Q: The target is a CopY family transcriptional regulator, with this sequence: MKRLPDAEFEIMKAVWKSQPPVSTNEIIAMLDSDKHWKPQTVLTLLVRLIERDFLTSEKVGRERTYTPLITEEMYLQSETEQFLGKHYNNSLVGLVNTLYKGGDISDEDIDDLKDWLSKRE

The starting binder is a nanobody: QVQLQESGGGLVQPGGSLRLSCAASGFISSILLQRWYRQAPGEEREFVAFIVAFSDYTNYADSVKGRFTISRDNGKNTLYLQMNSLKPEDTAVYFCVAHLFGQADSWGQGTQVTVSS

Here is the predicted structure of the unmutated complex.
Amino acid sequence: MKRLPDAEFEIMKAVWKSQPPVSTNEIIAMLDSDKHWKPQTVLTLLVRLIERDFLTSEKVGRERTYTPLITEEMYLQSETEQFLGKHYNNSLVGLVNTLYKGGDISDEDIDDLKDWLSKRE
Amino acid sequence: QVQLQESGGGLVQPGGSLRLSCAASGFISSILLQRWYRQAPGEEREFVAFIVAFSDYTNYADSVKGRFTISRDNGKNTLYLQMNSLKPEDTAVYFCVAHLFGQADSWGQGTQVTVSS
């Protein structure tokens, strides 16, 4: 599964938060207004997402609606696996160590990880 | 590659019911979406319904909504179309189609449905 460019990922986040099938106007209404999304840009990106097999569309009555083919969970799992493989040689401990050294792991994060690990017995 | 085989077509009276089946074989883990299309003689192919493999979201053409139901049996790798309250305008060849990740769609050969008194 290919990594999405940032603009395409923002559109998919809007679609995943919606109740599919969802219209173009509904997608635009859910997008961050601070980024000043143009309707023509959204339409172009929707075509790209269909080409990438993230969406399918059908005309229902007078509107074109979109349905996701890939769930957010599936995408994030694929992205995490590719990131870990590419940058950490599939070492989870290596990733955690990088976050620890950078000061990015909170005490709550460490406690959550310990709790999760203890439940795997 | 995915192979699709439709069955269950036939002759039925108006108001009757049929259930179409589409058995899938081959590399079925690549299926993202399964669809039914239909085509009447001299007409363009028409979307009927789809179901998304990983979420079970469904969608229907307005002309069949409330009368037709798409479903899957993952244990049998089989797509179904339950067609109720059939009308003469439902007469067509019905095709099942699998949309595959990163590949061309796979099509069945079609099954004839004829609704006539």

Where do they meet?

A: Every structure and binding effect here is predicted, and none of these nanobodies has been made or assayed. Residues are numbered sequentially along each chain, without an antibody numbering scheme.

The site includes target strand residues T56, E58, T67 and P68, loop residues P20, P21, D53, L69 and I70, and M74 on a helix. In the binder's CDR1, L32 rests on target D53 and L33 on target T56 and L69, while R35 hydrogen-bonds to T56 and forms a salt bridge with E58. The binder's framework F47 also meets E58. In CDR2, F50 covers target T56, E58 and T67, V52 meets L69, F54 meets M74, and Y57 lies against P20, T67 and P68. In CDR3, H99, F101 and G102 gather around target D53.

Q: What do Q34E and L100A do together?

A: The mutant is predicted to bind more tightly and becomes the working design. Binder position 34, in CDR1, has no lasting target contact as either residue, and position 100, in CDR3, only grazes target D53 before and after. Elsewhere, binder L32 gains packing against target I70 and binder H99 against D53, while binder R35 loses its hydrogen bond and salt bridge. These mixed changes do not clearly explain the gain, and neither substitution can be credited alone.

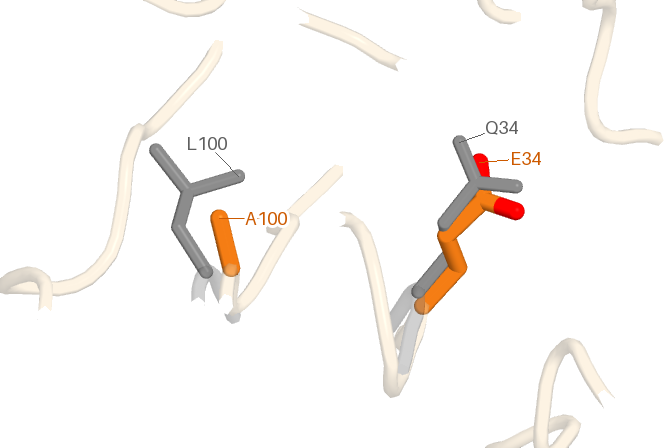
Q34E and L100A, with old side chains gray and new ones orange; target residues, blue in other close-ups, are too distant to appear. Each close-up shows one of several predicted models, with close polar atoms joined by dashes; a bond that most other predictions lack is treated as absent in the text.

Q: What about F50R with Y57T?

A: That is a large predicted loss, and no reliable bound arrangement emerges. In the working design, these two CDR2 rings cover target T56, E58, T67, P68 and P20. Trading them for a charged chain and a short polar one probably removes much of that packing, though the two effects cannot be separated.

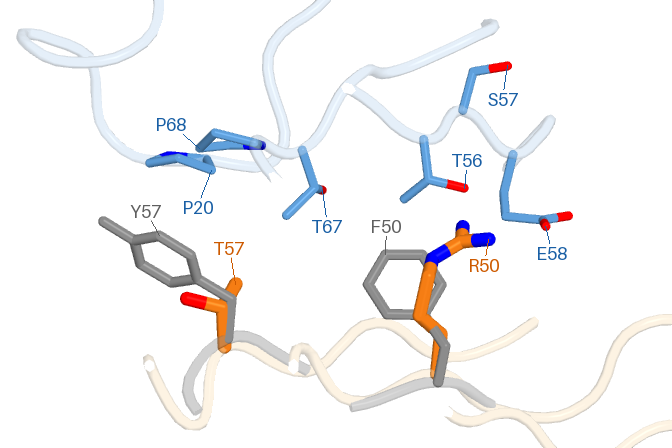
F50R and Y57T overlaid on the earlier design's pose, with target P20, T56, E58, T67 and P68.

Q: And F50N with S55I?

A: This mutant is predicted to bind far more weakly. Asparagine only brushes target T56 and E58, where phenylalanine lies against both and T67. Binder I55 settles on target T71, which serine hardly reaches. Binder R35 regains its salt bridge and N59 hydrogen-bonds to target T67, but binder L32 leaves I70. Both mutants lacking F50 fare badly, suggesting that its broad ring is hard to replace, although neither isolates it.

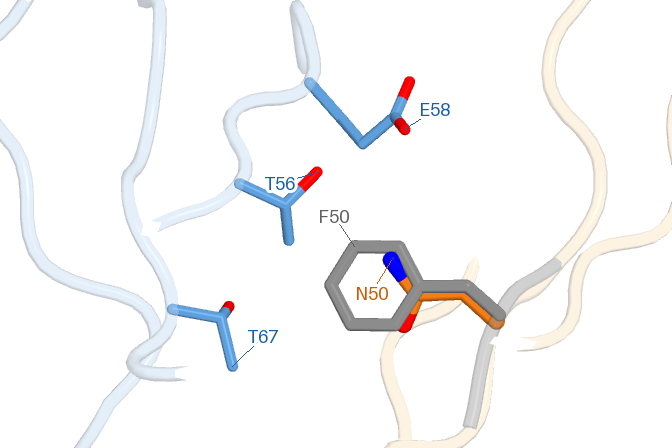
F50N beside target T56, E58 and T67.

Q: How does Y57I fare on its own?

A: It gives a predicted gain and is carried into the working design. Isoleucine keeps tyrosine's contacts with target P20, T67 and P68, and binder N59 now rests against target P21. A compact hydrocarbon side chain may suit the nonpolar proline rings while letting the neighbouring part of CDR2 settle closer.

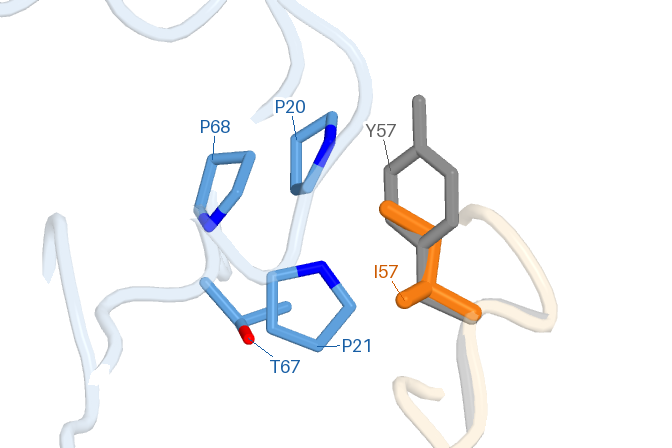
Y57I among target P20, P21, T67 and P68.

Q: What happens with S55N?

A: Binding is predicted to be weaker, so serine stays. Its glancing contact with target P68 and T71 disappears with asparagine. Binder F54 picks up target T71, and binder F101 replaces L32 against target I70. The larger polar side chain may shift the loops without contributing a contact of its own.

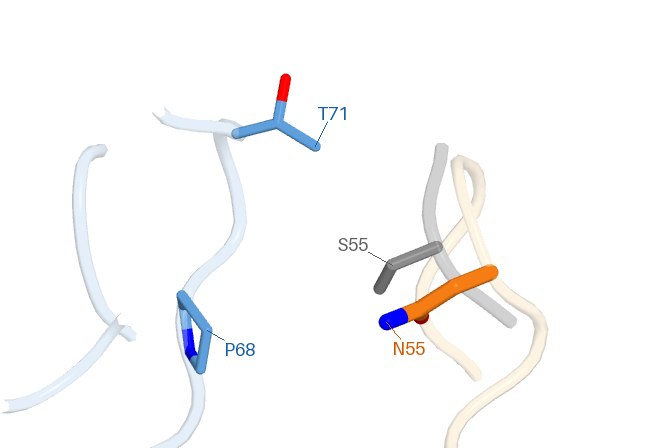
S55N near target P68 and T71.

Q: And L32V, in CDR1?

A: Predicted binding is about unchanged, and the working design keeps leucine. Leucine at this stage reaches target D53, L69 and I70, whereas the shorter valine reaches only L69. Binder F101 takes up I70, and binder D62 hydrogen-bonds to the backbone of target G61, which may make up the difference.

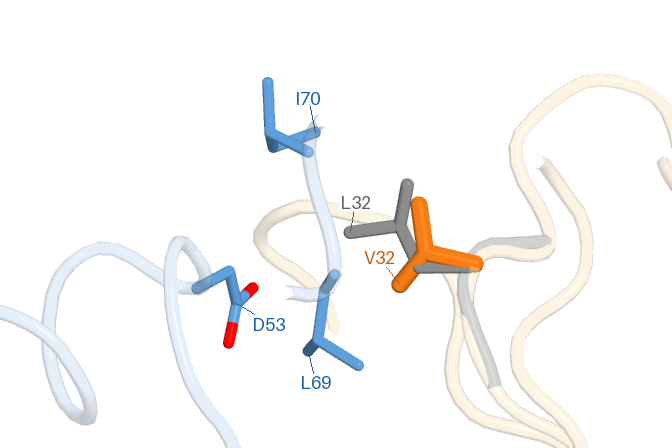
L32V with target D53, L69 and I70.

Q: What comes of V52R with I57Q?

A: A large predicted loss, with no dependable placement on the target. In the working design, binder V52 sits against target L69 and binder I57 against P20, T67 and P68. Both patches are largely nonpolar, so a long charged arginine and a polar glutamine plausibly suit them poorly. Either or both could be responsible.

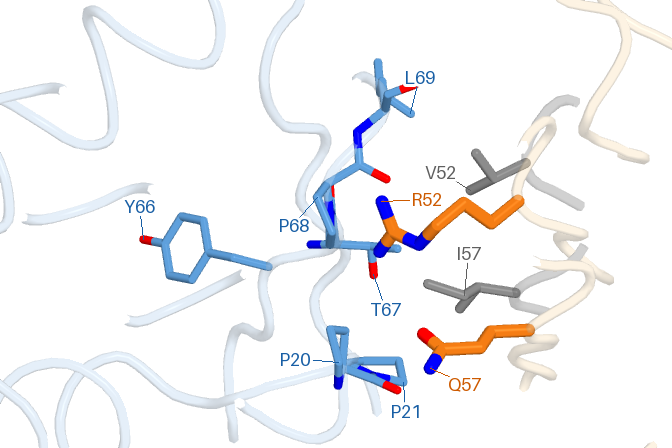
V52R and I57Q superimposed on the earlier design's pose, with target P20, P21, T67, P68 and L69.

Q: What about V52M alone?

A: It is predicted to bind much more weakly. Valine's contact with target L69 has no counterpart to inspect, because the mutant's position is uncertain. Since methionine is also hydrophobic, the likely issue is shape: this spot seems to favor a short, branched side chain, which would fit the arginine result too.

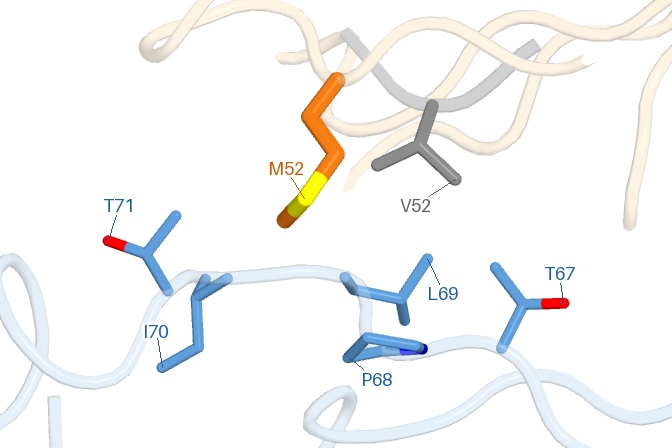
V52M alongside target T67, P68, L69, I70 and T71.

Q: How do R35H and F54Y fare together?

A: The predicted loss is large. Binder position 35 only skims target E58 as either arginine or histidine, and position 54 stays against target M74, so the contacts do not explain it. Histidine has less reach and is usually uncharged, and tyrosine adds a hydroxyl near a nonpolar side chain, but these are only possible causes.

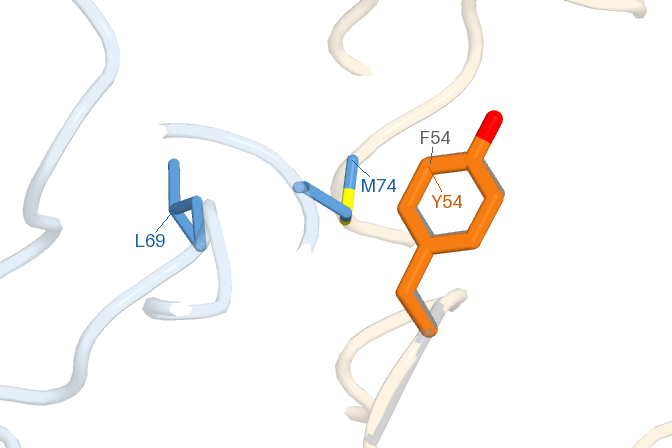
F54Y next to target L69 and M74.

Q: And I57H with F101K?

A: This pair is predicted to bind more weakly. Histidine keeps isoleucine's contacts with target P20, T67 and P68. Lysine merely grazes target R52 and D53, whereas phenylalanine lies against D53, and binder L32 loses target I70. A positive charge near the aspartate thus yields no salt bridge. Lost ring packing or a more polar residue at binder position 57 could account for the result.

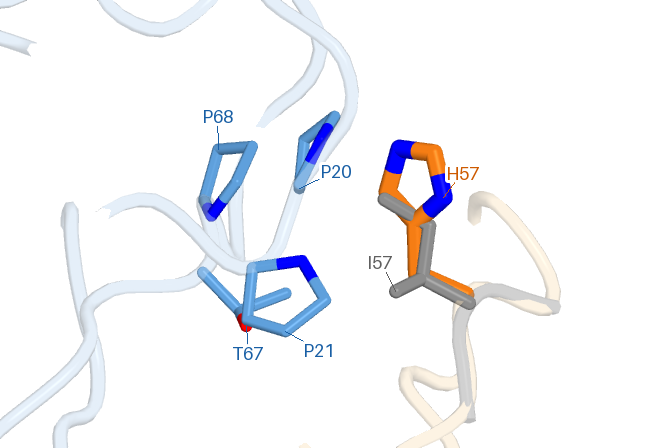
I57H with target P20, P21, T67 and P68.

Q: What do L32Y and H99Y do?

A: They bring a large predicted loss, leaving the bound arrangement unresolved. In the working design, binder L32 touches target D53, L69 and I70, while binder H99 both presses against D53 and hydrogen-bonds to it. Two bulkier tyrosines may crowd this area or disrupt the geometry of that bond.

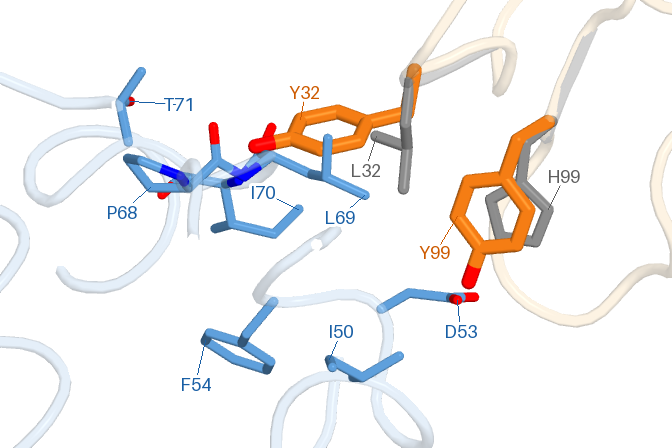
L32Y and H99Y placed on the earlier design's pose, with target residues including D53, L69 and I70.

Q: What is the effect of L33F?

A: Much weaker binding is predicted, and the mutant cannot be placed with confidence. Leucine fits against target T56 and L69. Phenylalanine keeps the hydrophobic character, so its wide, rigid ring is probably too bulky for that space.

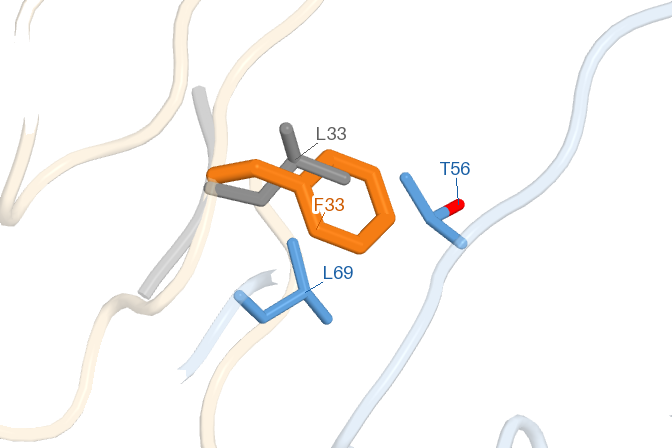
L33F beside target T56 and L69.

Q: How about F54P with A100I?

A: There is little predicted change, and neither substitution is kept. Proline still meets target M74, and isoleucine, like alanine, only brushes target D53. Binder F101 gains target I70, while binder L32 loses D53 and L69. The M74 contact apparently does not require an aromatic ring, although the two substitutions could be offsetting each other.

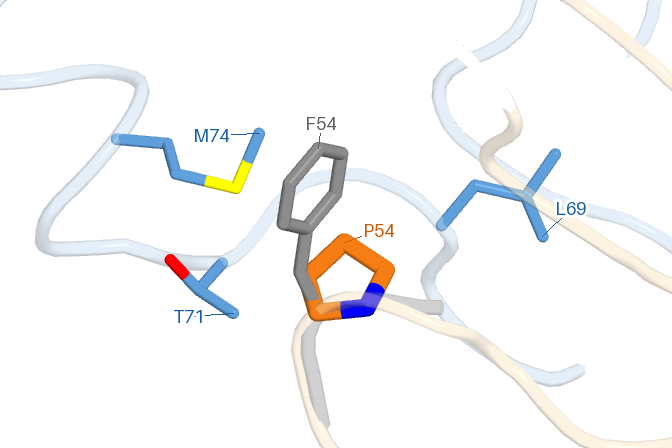
F54P near target L69, T71 and M74.

Q: And S55L with F101Y?

A: The mutant is predicted to bind far more weakly, with no trustworthy model of its contacts. In the working design, binder S55 lightly touches target P68 and T71, and binder F101 rests on D53. Leucine's bulk or tyrosine's added hydroxyl might be hard to accommodate, but the pair does not reveal which.

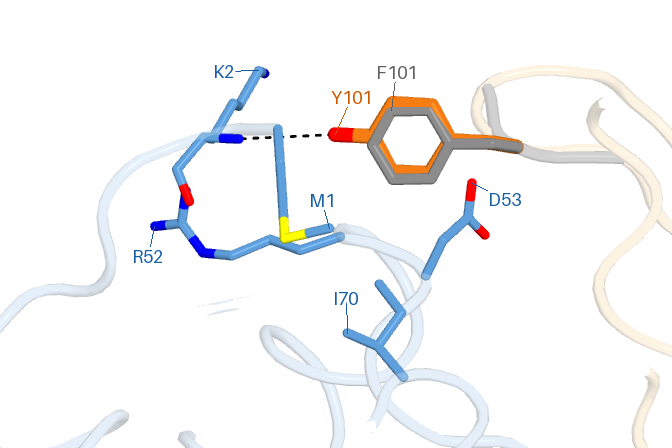
F101Y with target M1, K2, R52, D53 and I70.

Q: What happens with L33E and A53I?

A: The result is a predicted gain, and both join the working design. Glutamate preserves leucine's packing against target T56 and L69 and adds a hydrogen bond to T56. Binder R35 recovers its hydrogen bond to target T56 and its salt bridge with E58, and also bonds to the backbone of target S57. Binder position 53 makes no lasting contact as either residue.

Unlike a phenylalanine ring, glutamate's slender chain may fit the space while offering a polar tip to the threonine, and it may help orient R35. An indirect contribution from A53I remains possible.

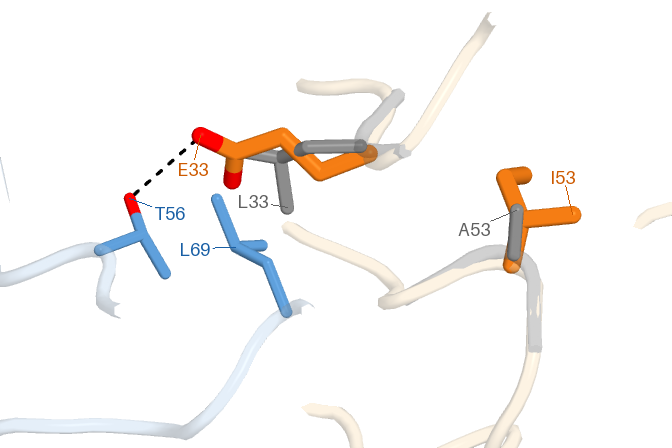
L33E and A53I with target T56 and L69.

Q: What about L32M with H99D?

A: That is a large predicted loss, and no convincing complex emerges. In the working design, binder L32 lies against target L69 and I70, and binder H99 touches and hydrogen-bonds to target D53. Aspartate would put a negative charge beside another, so repulsion is a reasonable inference, though methionine may contribute.

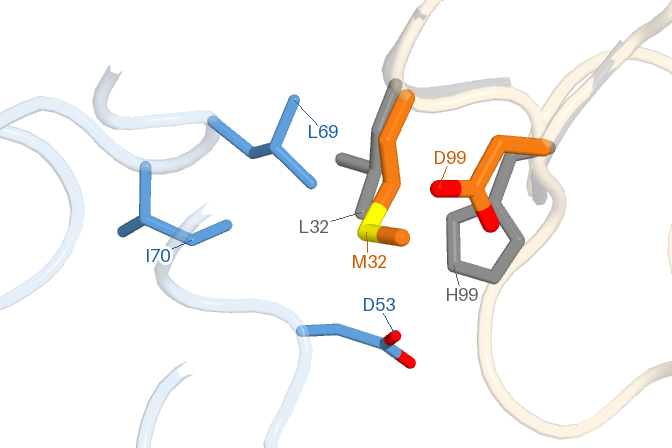
L32M and H99D overlaid on the earlier design's pose, with target D53, L69 and I70.

Q: Which design is best overall?

A: The one carrying L33E, Q34E, A53I, Y57I and L100A. It is predicted to bind much more tightly than the starting nanobody, with moderate confidence in its modelled interface.

Its sequence is: QVQLQESGGGLVQPGGSLRLSCAASGFISSILEERWYRQAPGEEREFVAFIVIFSDITNYADSVKGRFTISRDNGKNTLYLQMNSLKPEDTAVYFCVAHAFGQADSWGQGTQVTVSS

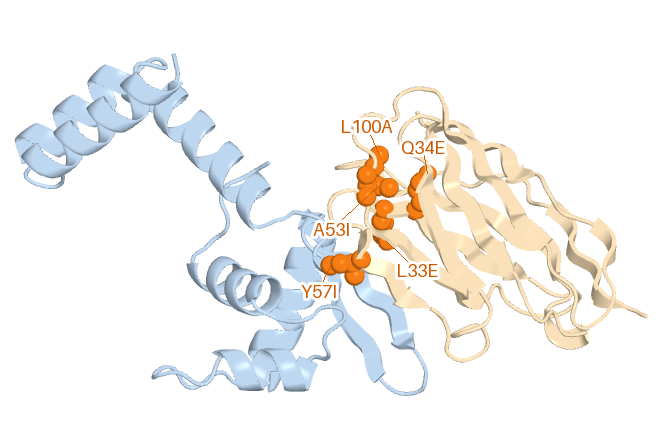
The whole final complex, with the target pale blue, the binder pale orange and side chains that differ from the start as orange spheres.

Q: What does this target want from a binder?

A: The predictions favor close packing across the target's strands, with polar groups placed where they have partners. Around target T56, S57 and E58, that means binder E33 and R35 for hydrogen bonds and a salt bridge, flanked by aromatic F47 and F50. On the nonpolar patches, they favor binder L32 and a compact V52 against target L69, isoleucine at binder position 57 against target P20 and T67, and a nonpolar residue at binder position 54 against M74. Target D53 is held by the binder's H99 hydrogen bond, F101 ring and G102 backbone.

The clearest things to avoid, each a predicted loss on its own, are a bulky ring at binder position 33, a long side chain at 52 and asparagine at 55. Paired substitutions also argue, less directly, against polar replacements for F50, an acid facing target D53, and giving up R35, H99 or F101.